# Fitting a helical minibinder to an amidotransferase subunit

The site on aspartyl/glutamyl-tRNA(Asn/Gln) amidotransferase subunit B from Thermodesulfobacteriota poses a mixed chemical problem: its helices present hydrophobic side chains, glycine backbone and charged lysines along one extended surface. A 71-residue minibinder meets it with two helices and a connecting loop. All structures and binding effects described here are computed rather than measured.

Target sequence: MANWISTHLSPILRERNQTLGESCLSADRFAHLLTMLEKGVINAHGAKEVLLQLLEQNESPEKLVEKGHFRQVSNTTELEAIIDRVIADHPSDVEDFRKGNGKVLGFLMGLAMKASRGKANPKLLKETFTKRLA

Starting binder, the first lead: SNYDELSAKMDEILERQERFERRFRRLLRRVERGGGNLSEEDMEELAAFIIQFAEDEYEGYWAAIDEAENN

The predicted pose of the binder on its target:
Amino acid sequence: MANWISTHLSPILRERNQTLGESCLSADRFAHLLTMLEKGVINAHGAKEVLLQLLEQNESPEKLVEKGHFRQVSNTTELEAIIDRVIADHPSDVEDFRKGNGKVLGFLMGLAMKASRGKANPKLLKETFTKRLA
Amino acid sequence: SNYDELSAKMDEILERQERFERRFRRLLRRVERGGGNLSEEDMEELAAFIIQFAEDEYEGYWAAIDEAENN
């Protein structure tokens, strides 16, 4: 097993001229970030962005998530608002989907994910789209 | 067609989300079995795992959506 840490993380630390132990990242703050990721508060992209900031800042992960607006969109009300906007903006594509072209969903989901800046939970988004268009 | 490509990319994103969640949970359980304290090695492994998945997550899909909107 190649040392993928040396392939992916070490270049970032090397660019910053740091070891992980020299950075501001503590085990406690990293564990808190991991908990937020495990609970779905943020996705992998948000976790990466917060992680990079934790290397340089003695700030709580929660504050970095709030300042950067990294919270994943996972509740039904927020997902439905995004979906309704996409439906309203693309009525002919929606009609094609309802006529049986299920592949249109990939386009509609992509628009919703882009509108959420990648923060919509894809699995929940697909489930909510399917129910909303049924 | 563009819909075929976008549908395949949608499936890829959903599959990657599930793979990320399974592998992440497996890594966390290993740390918990080791006493729950994150060593520097654990932190490096988990951080690199997060970065790897984050870098791959949106490649291609965003580009295909932008292309479809312009056509």
């Amino acid at each position: 097993m190649a040392n993928w840490i040396s392939t992916h993380l070490s270049p970032i630390l090397r660019e910053r001229n740091q070891t992980l132990g020299e950075s501001c990242l503590s085990a406690d703050r990293f564990a808190h970030l991991l908990t937020m990721l495990e609970k779905g508060v943020i996705n992998a992209h948000g976790a990466k962005e917060v992680l990079l900031q934790l290397l340089e800042q003695n700030e709580s992960p929660e504050k970095l998530v709030e300042k950067g607006h990294f919270r994943q969109v996972s509740n039904t009300t927020e997902l439905e608002a995004i979906i309704d906007r996409v439906i309203a903006d693309h009525p002919s594509d929606v009609e094609d989907f309802r006529k049986g072209n299920g592949k249109v969903l990939g386009f509609l989901m992509g628009l919703a994910m882009k509108a959420s800046r990648g923060k919509a939970n894809p699995k929940l988004l697909k489930e909510t789209f399917t129910k909303r268009l049924a | 067609s563009n819909y075929d490509e976008l549908s395949a990319k949608m499936d890829e994103i959903l599959e990657r989300q599930e793979r990320f969640e399974r592998r992440f949970r497996r890594l966390l359980r290993r740390v918990e079995r080791g006493g729950g304290n994150l060593s520097e090695e654990d932190m490096e492994e988990l951080a690199a795992f997060i970065i790897q998945f984050a870098e791959d997550e949106y490649e291609g899909y965003w580009a295909a959506i932008d292309e479809a909107e312009n056509n």

## E to R at position 44, E to D at 55, Y to E at 58

These edits likely leave predicted complex formation unaffected, and the current lead stays. Binder R44 still lies against target I5 and L20 and adds L9, while D55 keeps the salt bridge to target K48. Position 58 trades packing on target M113 and G118 for another bridge to K48, possibly an even exchange.

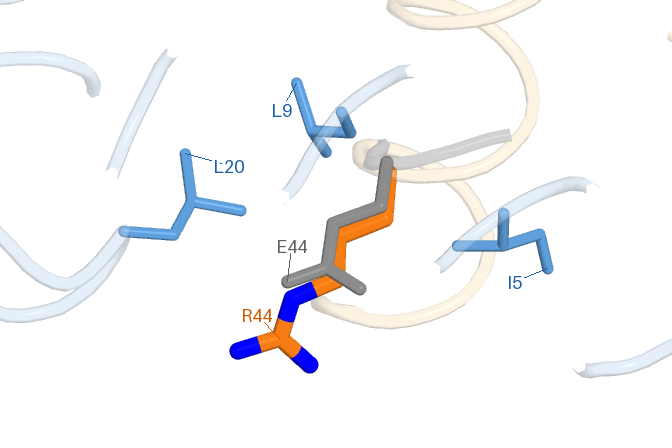
E to R at position 44 beside target I5, L9 and L20, with the old side chain gray, the new orange and target residues blue. Here and below, any dashes link polar atoms that lie close in one sampled model; only those that persist from model to model count as bonds in the text.

## W to F at position 62, I to V at 65

Versus the current lead, this variant is predicted to bind tighter. Binder F62 keeps target M113 and K114 but releases R117 and G118, while V65 adds target L111 to F107 and G110. Smaller hydrophobic groups may seat better against this helix. Both edits carry forward.

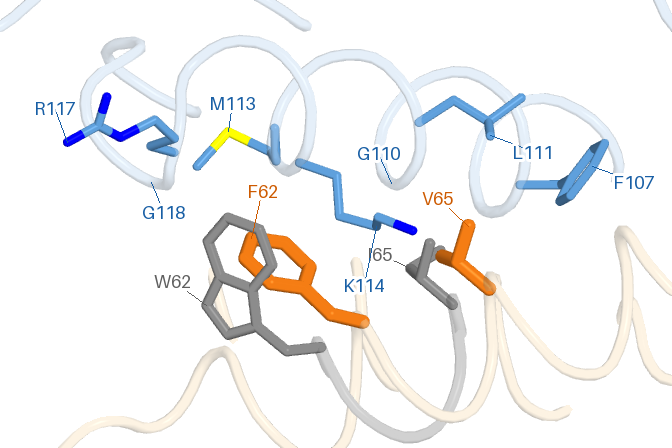
W to F at position 62 and I to V at 65, near target F107, L111, M113 and K114.

## L to E at position 28, E to K at 44

Set against the current lead, this variant is a far weaker predicted binder. Binder L28 rests on target L34 and E38, whereas glutamate finds no lasting partner, perhaps repelled by E38. Binder K44 stays on target L20 and exchanges I5 for L9.

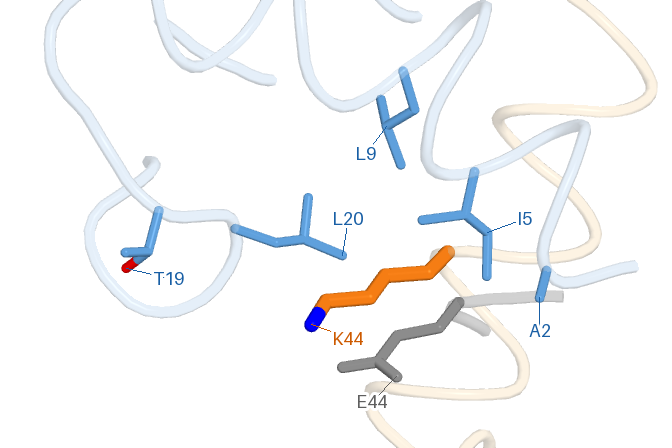
E to K at position 44, near target I5, L9 and L20.

## Y to E at position 61, F to Y at 62, E to I at 69

The computed call is worse. Binder position 61 loses its hydrogen bonds to the backbone of target G106 and G110, and position 62 leaves target M113 and K114 for G118. New packing by binder I69 apparently cannot compensate.

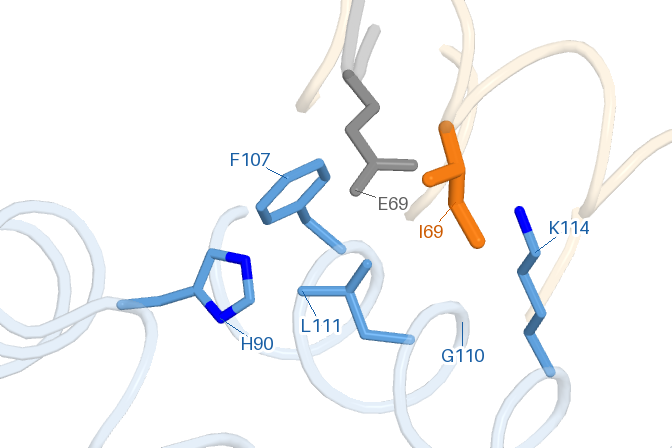
E to I at position 69, near target H90, F107, L111 and K114.

## L to A at position 6, F to L at 24, Y to F at 61

As modelled, this variant probably binds worse. Binder A6 no longer reaches target G106, and L24 keeps target L37 but loses L34 and E38. Binder F61 still packs but lacks the hydroxyl for backbone hydrogen bonds. Any of these losses could contribute.

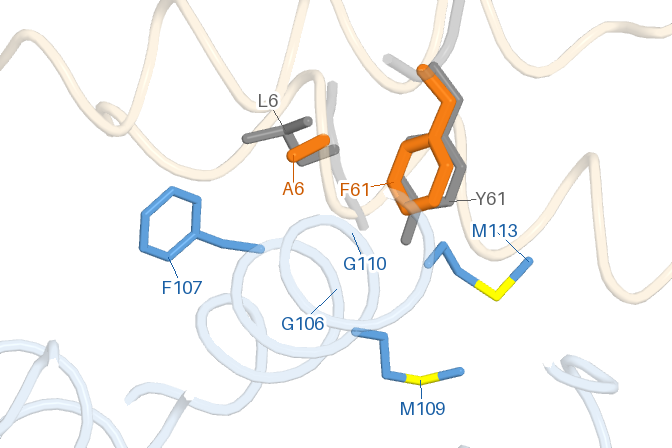
Y to F at position 61 and L to A at 6, near target G106, F107, G110 and M113.

## A to Y at position 48, I to Y at 50, I to H at 51

If these edits were made, predicted binding would be severely compromised. Binder Y48 loses alanine's contacts with target W4 and I5, and Y50 leaves target L37, A47 and K48. Binder H51 swaps target L9 and L51 for a hydrogen bond to H8. The binder shifts on the target, suggesting that the rings do not fit.

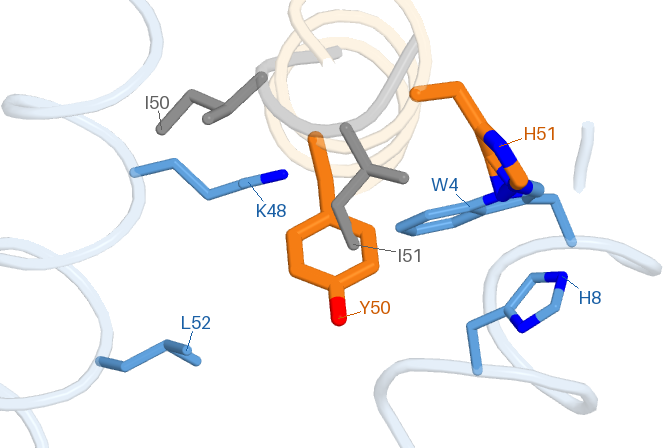
I to Y at position 50 and I to H at 51, near target W4, H8, K48 and L52, with the old binder overlaid on the new pose.

## E to Y at position 45, I to V at 50, E to F at 69

These edits are predicted to disfavor complex formation. Binder Y45 only grazes the target, and the shorter V50 loses target K48. Binder F69 gains packing on target G110 and L111 but forfeits a hydrogen bond to H90, so the added rings may offer too little in return.

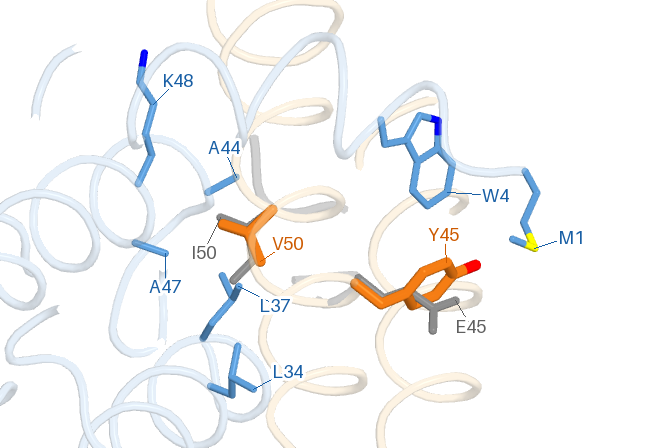
I to V at position 50 and E to Y at 45, near target W4, L37, A47 and K48.

## F to L at position 20, E to D at 45

Versus the current lead, this variant is expected to bind far more weakly. Binder F20 spans target L37 and A44, while leucine merely brushes A44, and nearby binder Q17 loses its hydrogen bonds. Binder D45 gains contact with target I5, so the missing ring seems the likelier cause.

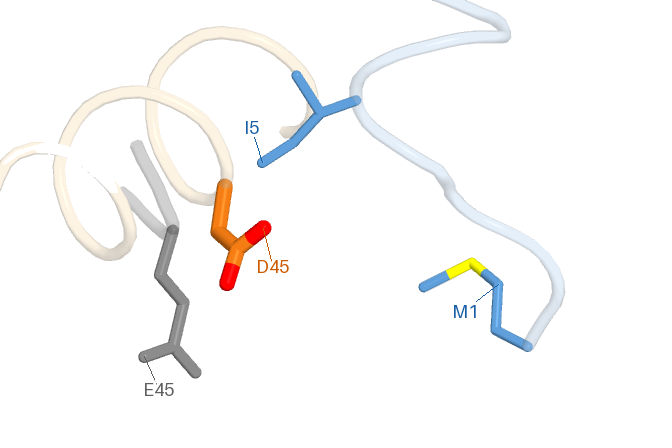
E to D at position 45, near target M1 and I5.

## F to V at position 20, A to W at 48, I to S at 50

Set against the current lead, this variant is modelled as a much weaker binder. Binder V20 and S50 both lose target L37, W48 finds no stable contact, and the binder moves. Lost hydrophobic cover and crowding at position 48 are both plausible causes.

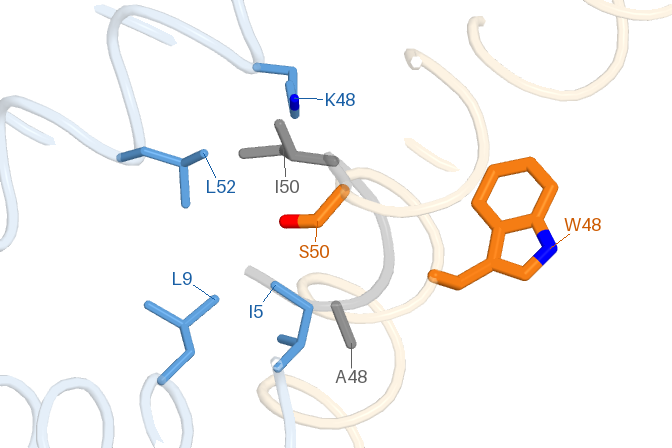
I to S at position 50 and A to W at 48, near target I5, L9, K48 and L52, with the old binder overlaid on the new pose.

## L to F at position 14, A to Y at 48, A to L at 54

The predicted call is far worse. Binder F14 keeps all of leucine's partners. Binder Y48, however, moves from target W4 and I5 to H8, and L54 loses target A44 and K48. The alanines may occupy spaces too tight for larger groups.

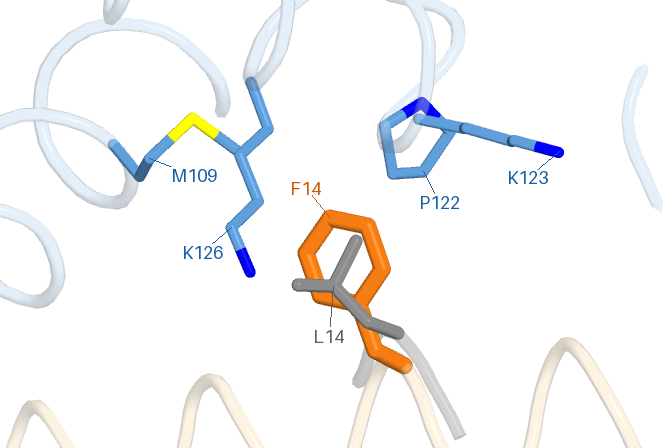
L to F at position 14, near target M109, P122, K123 and K126.

## F to V at position 20, E to D at 69

By prediction, this variant probably binds much worse. Binder V20 holds neither target L37 nor A44, again suggesting that the ring's reach matters. Binder D69 also loses the hydrogen bond to target H90, though it gains L111.

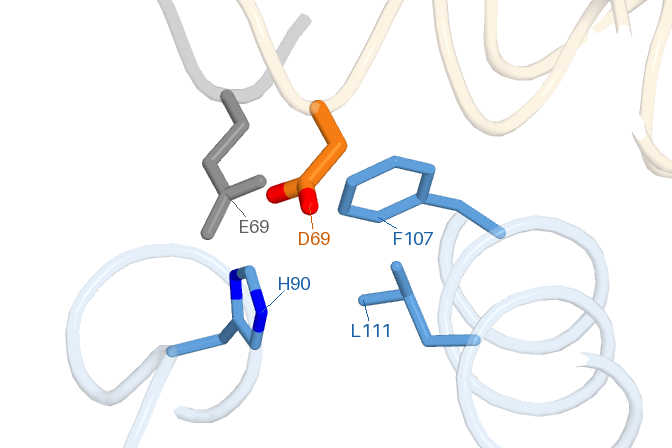
E to D at position 69, near target H90, F107 and L111.

## Q to N at position 17, L to F at 38, Y to W at 58

With these edits, modelled binding would probably be compromised. The shorter binder N17 loses hydrogen bonds to target N121 and the K123 backbone, one possible cost. Binder F38 retains target F30, A31 and L34, while W58 exchanges target G118 for P122.

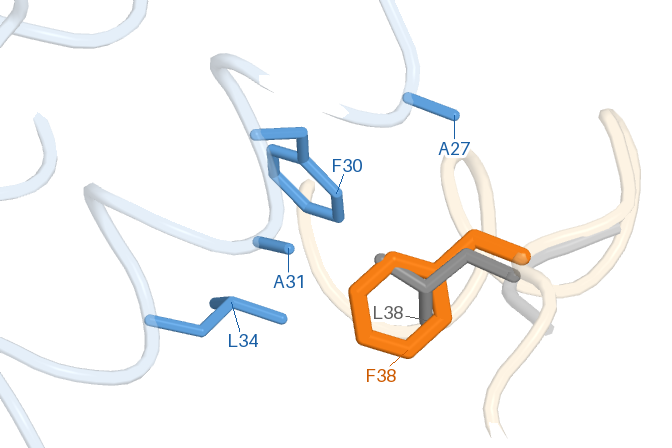
L to F at position 38, near target A27, F30, A31 and L34.

## I to F at position 13, L to F at 14, Y to W at 61

These edits are predicted to favor complex formation, and all carry forward. Binder F13 and F14 present broader faces to the same partners around target P122. Binder W61 gives up tyrosine's backbone hydrogen bonds but covers target M109, G110 and M113. Together, the larger rings may outweigh the lost polar contacts, including that of binder Q17 with target N121.

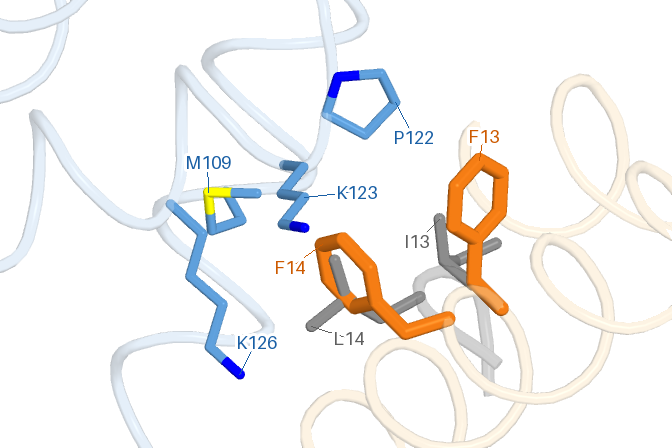
L to F at position 14 and I to F at 13, near target M109, P122, K123 and K126.

## S to D at position 7, I to L at 51, Q to E at 52

Versus the current lead, this variant is computed to bind more weakly. Binder D7 keeps target K103, binder L51 keeps target I12, K48 and L51, and binder E52 loses only a glancing touch on target H8. These contacts do not clearly explain the decline.

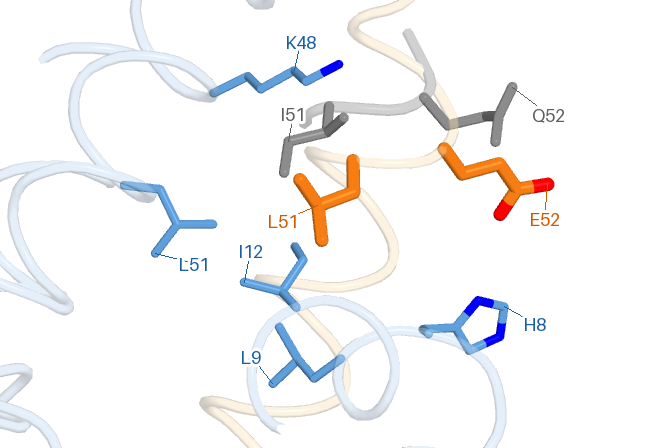
I to L at position 51 and Q to E at 52, near target H8, I12, K48 and L51.

## S to D at position 7, E to I at 44

This variant is predicted to be equivalent to the current lead, which stays. Binder D7 again meets target K103, and I44 holds target I5 and L20 without L9. This hints that the preceding decline arises at position 51 or 52.

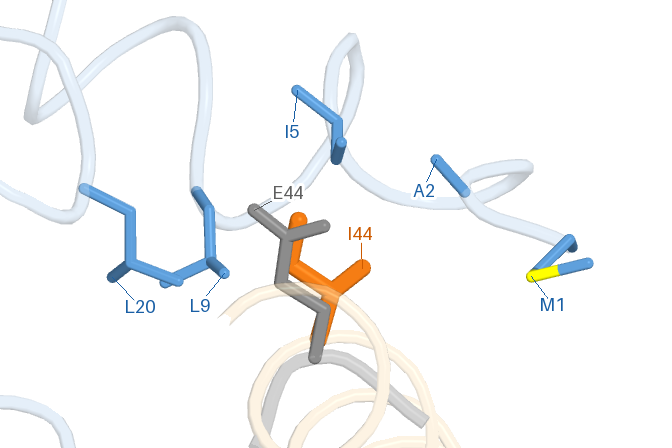
E to I at position 44, near target I5, L9 and L20.

## A to F at position 48, Y to R at 58, V to R at 65

The modelled call is far worse. Binder R58 loses target N43, H45 and M113, and R65 leaves target G110 and L111, only skimming the like-charged K114. Binder F48 contacts target W4 but may crowd that surface.

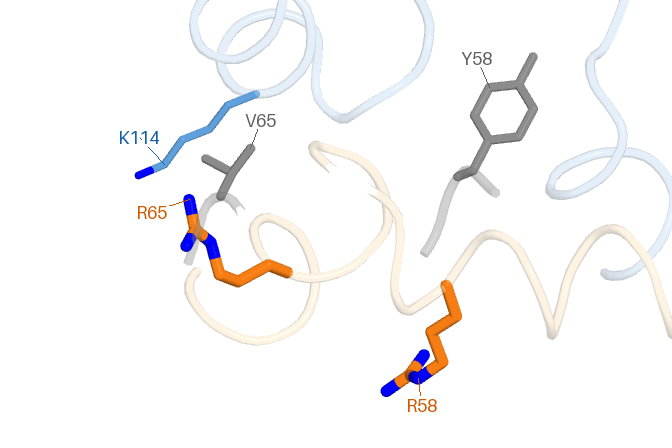
V to R at position 65 and Y to R at 58, shown with target K114 and the old binder overlaid on the new pose.

## What the target wants from a binder

The best design carries F13, F14, W61, F62 and V65. It is predicted to bind far better than the start, with a confidently modelled interface.

Final sequence: SNYDELSAKMDEFFERQERFERRFRRLLRRVERGGGNLSEEDMEELAAFIIQFAEDEYEGWFAAVDEAENN

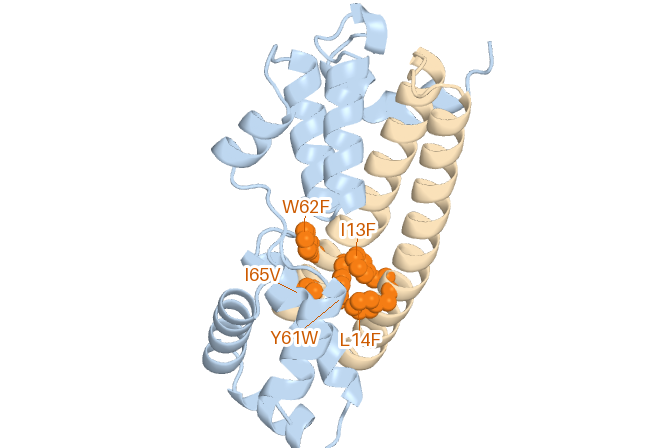
The final complex, with the target pale blue, the binder pale orange and side chains that differ from the start as orange spheres.

The predictions favor aromatic binder residues at 13 and 14 around target P122, and tryptophan at 61, phenylalanine at 62 and valine at 65 along target M109 to K114. These gains come in groups, so no single edit earns the credit.

Elsewhere they favor keeping the hydrophobic binder residues F20, F24, L28, I50 and I51 against the target stretch from L34 to L51, with small alanines at binder positions 48 and 54. Acidic binder residues pair with target K48, K103 and K114, while binder position 44 appears to accept glutamate, arginine or isoleucine.

Although each is tested only alongside other edits, the changes the predictions most discourage are a ring at position 48, a smaller side chain at 20, and a charge replacing hydrophobic packing at 28 or 65.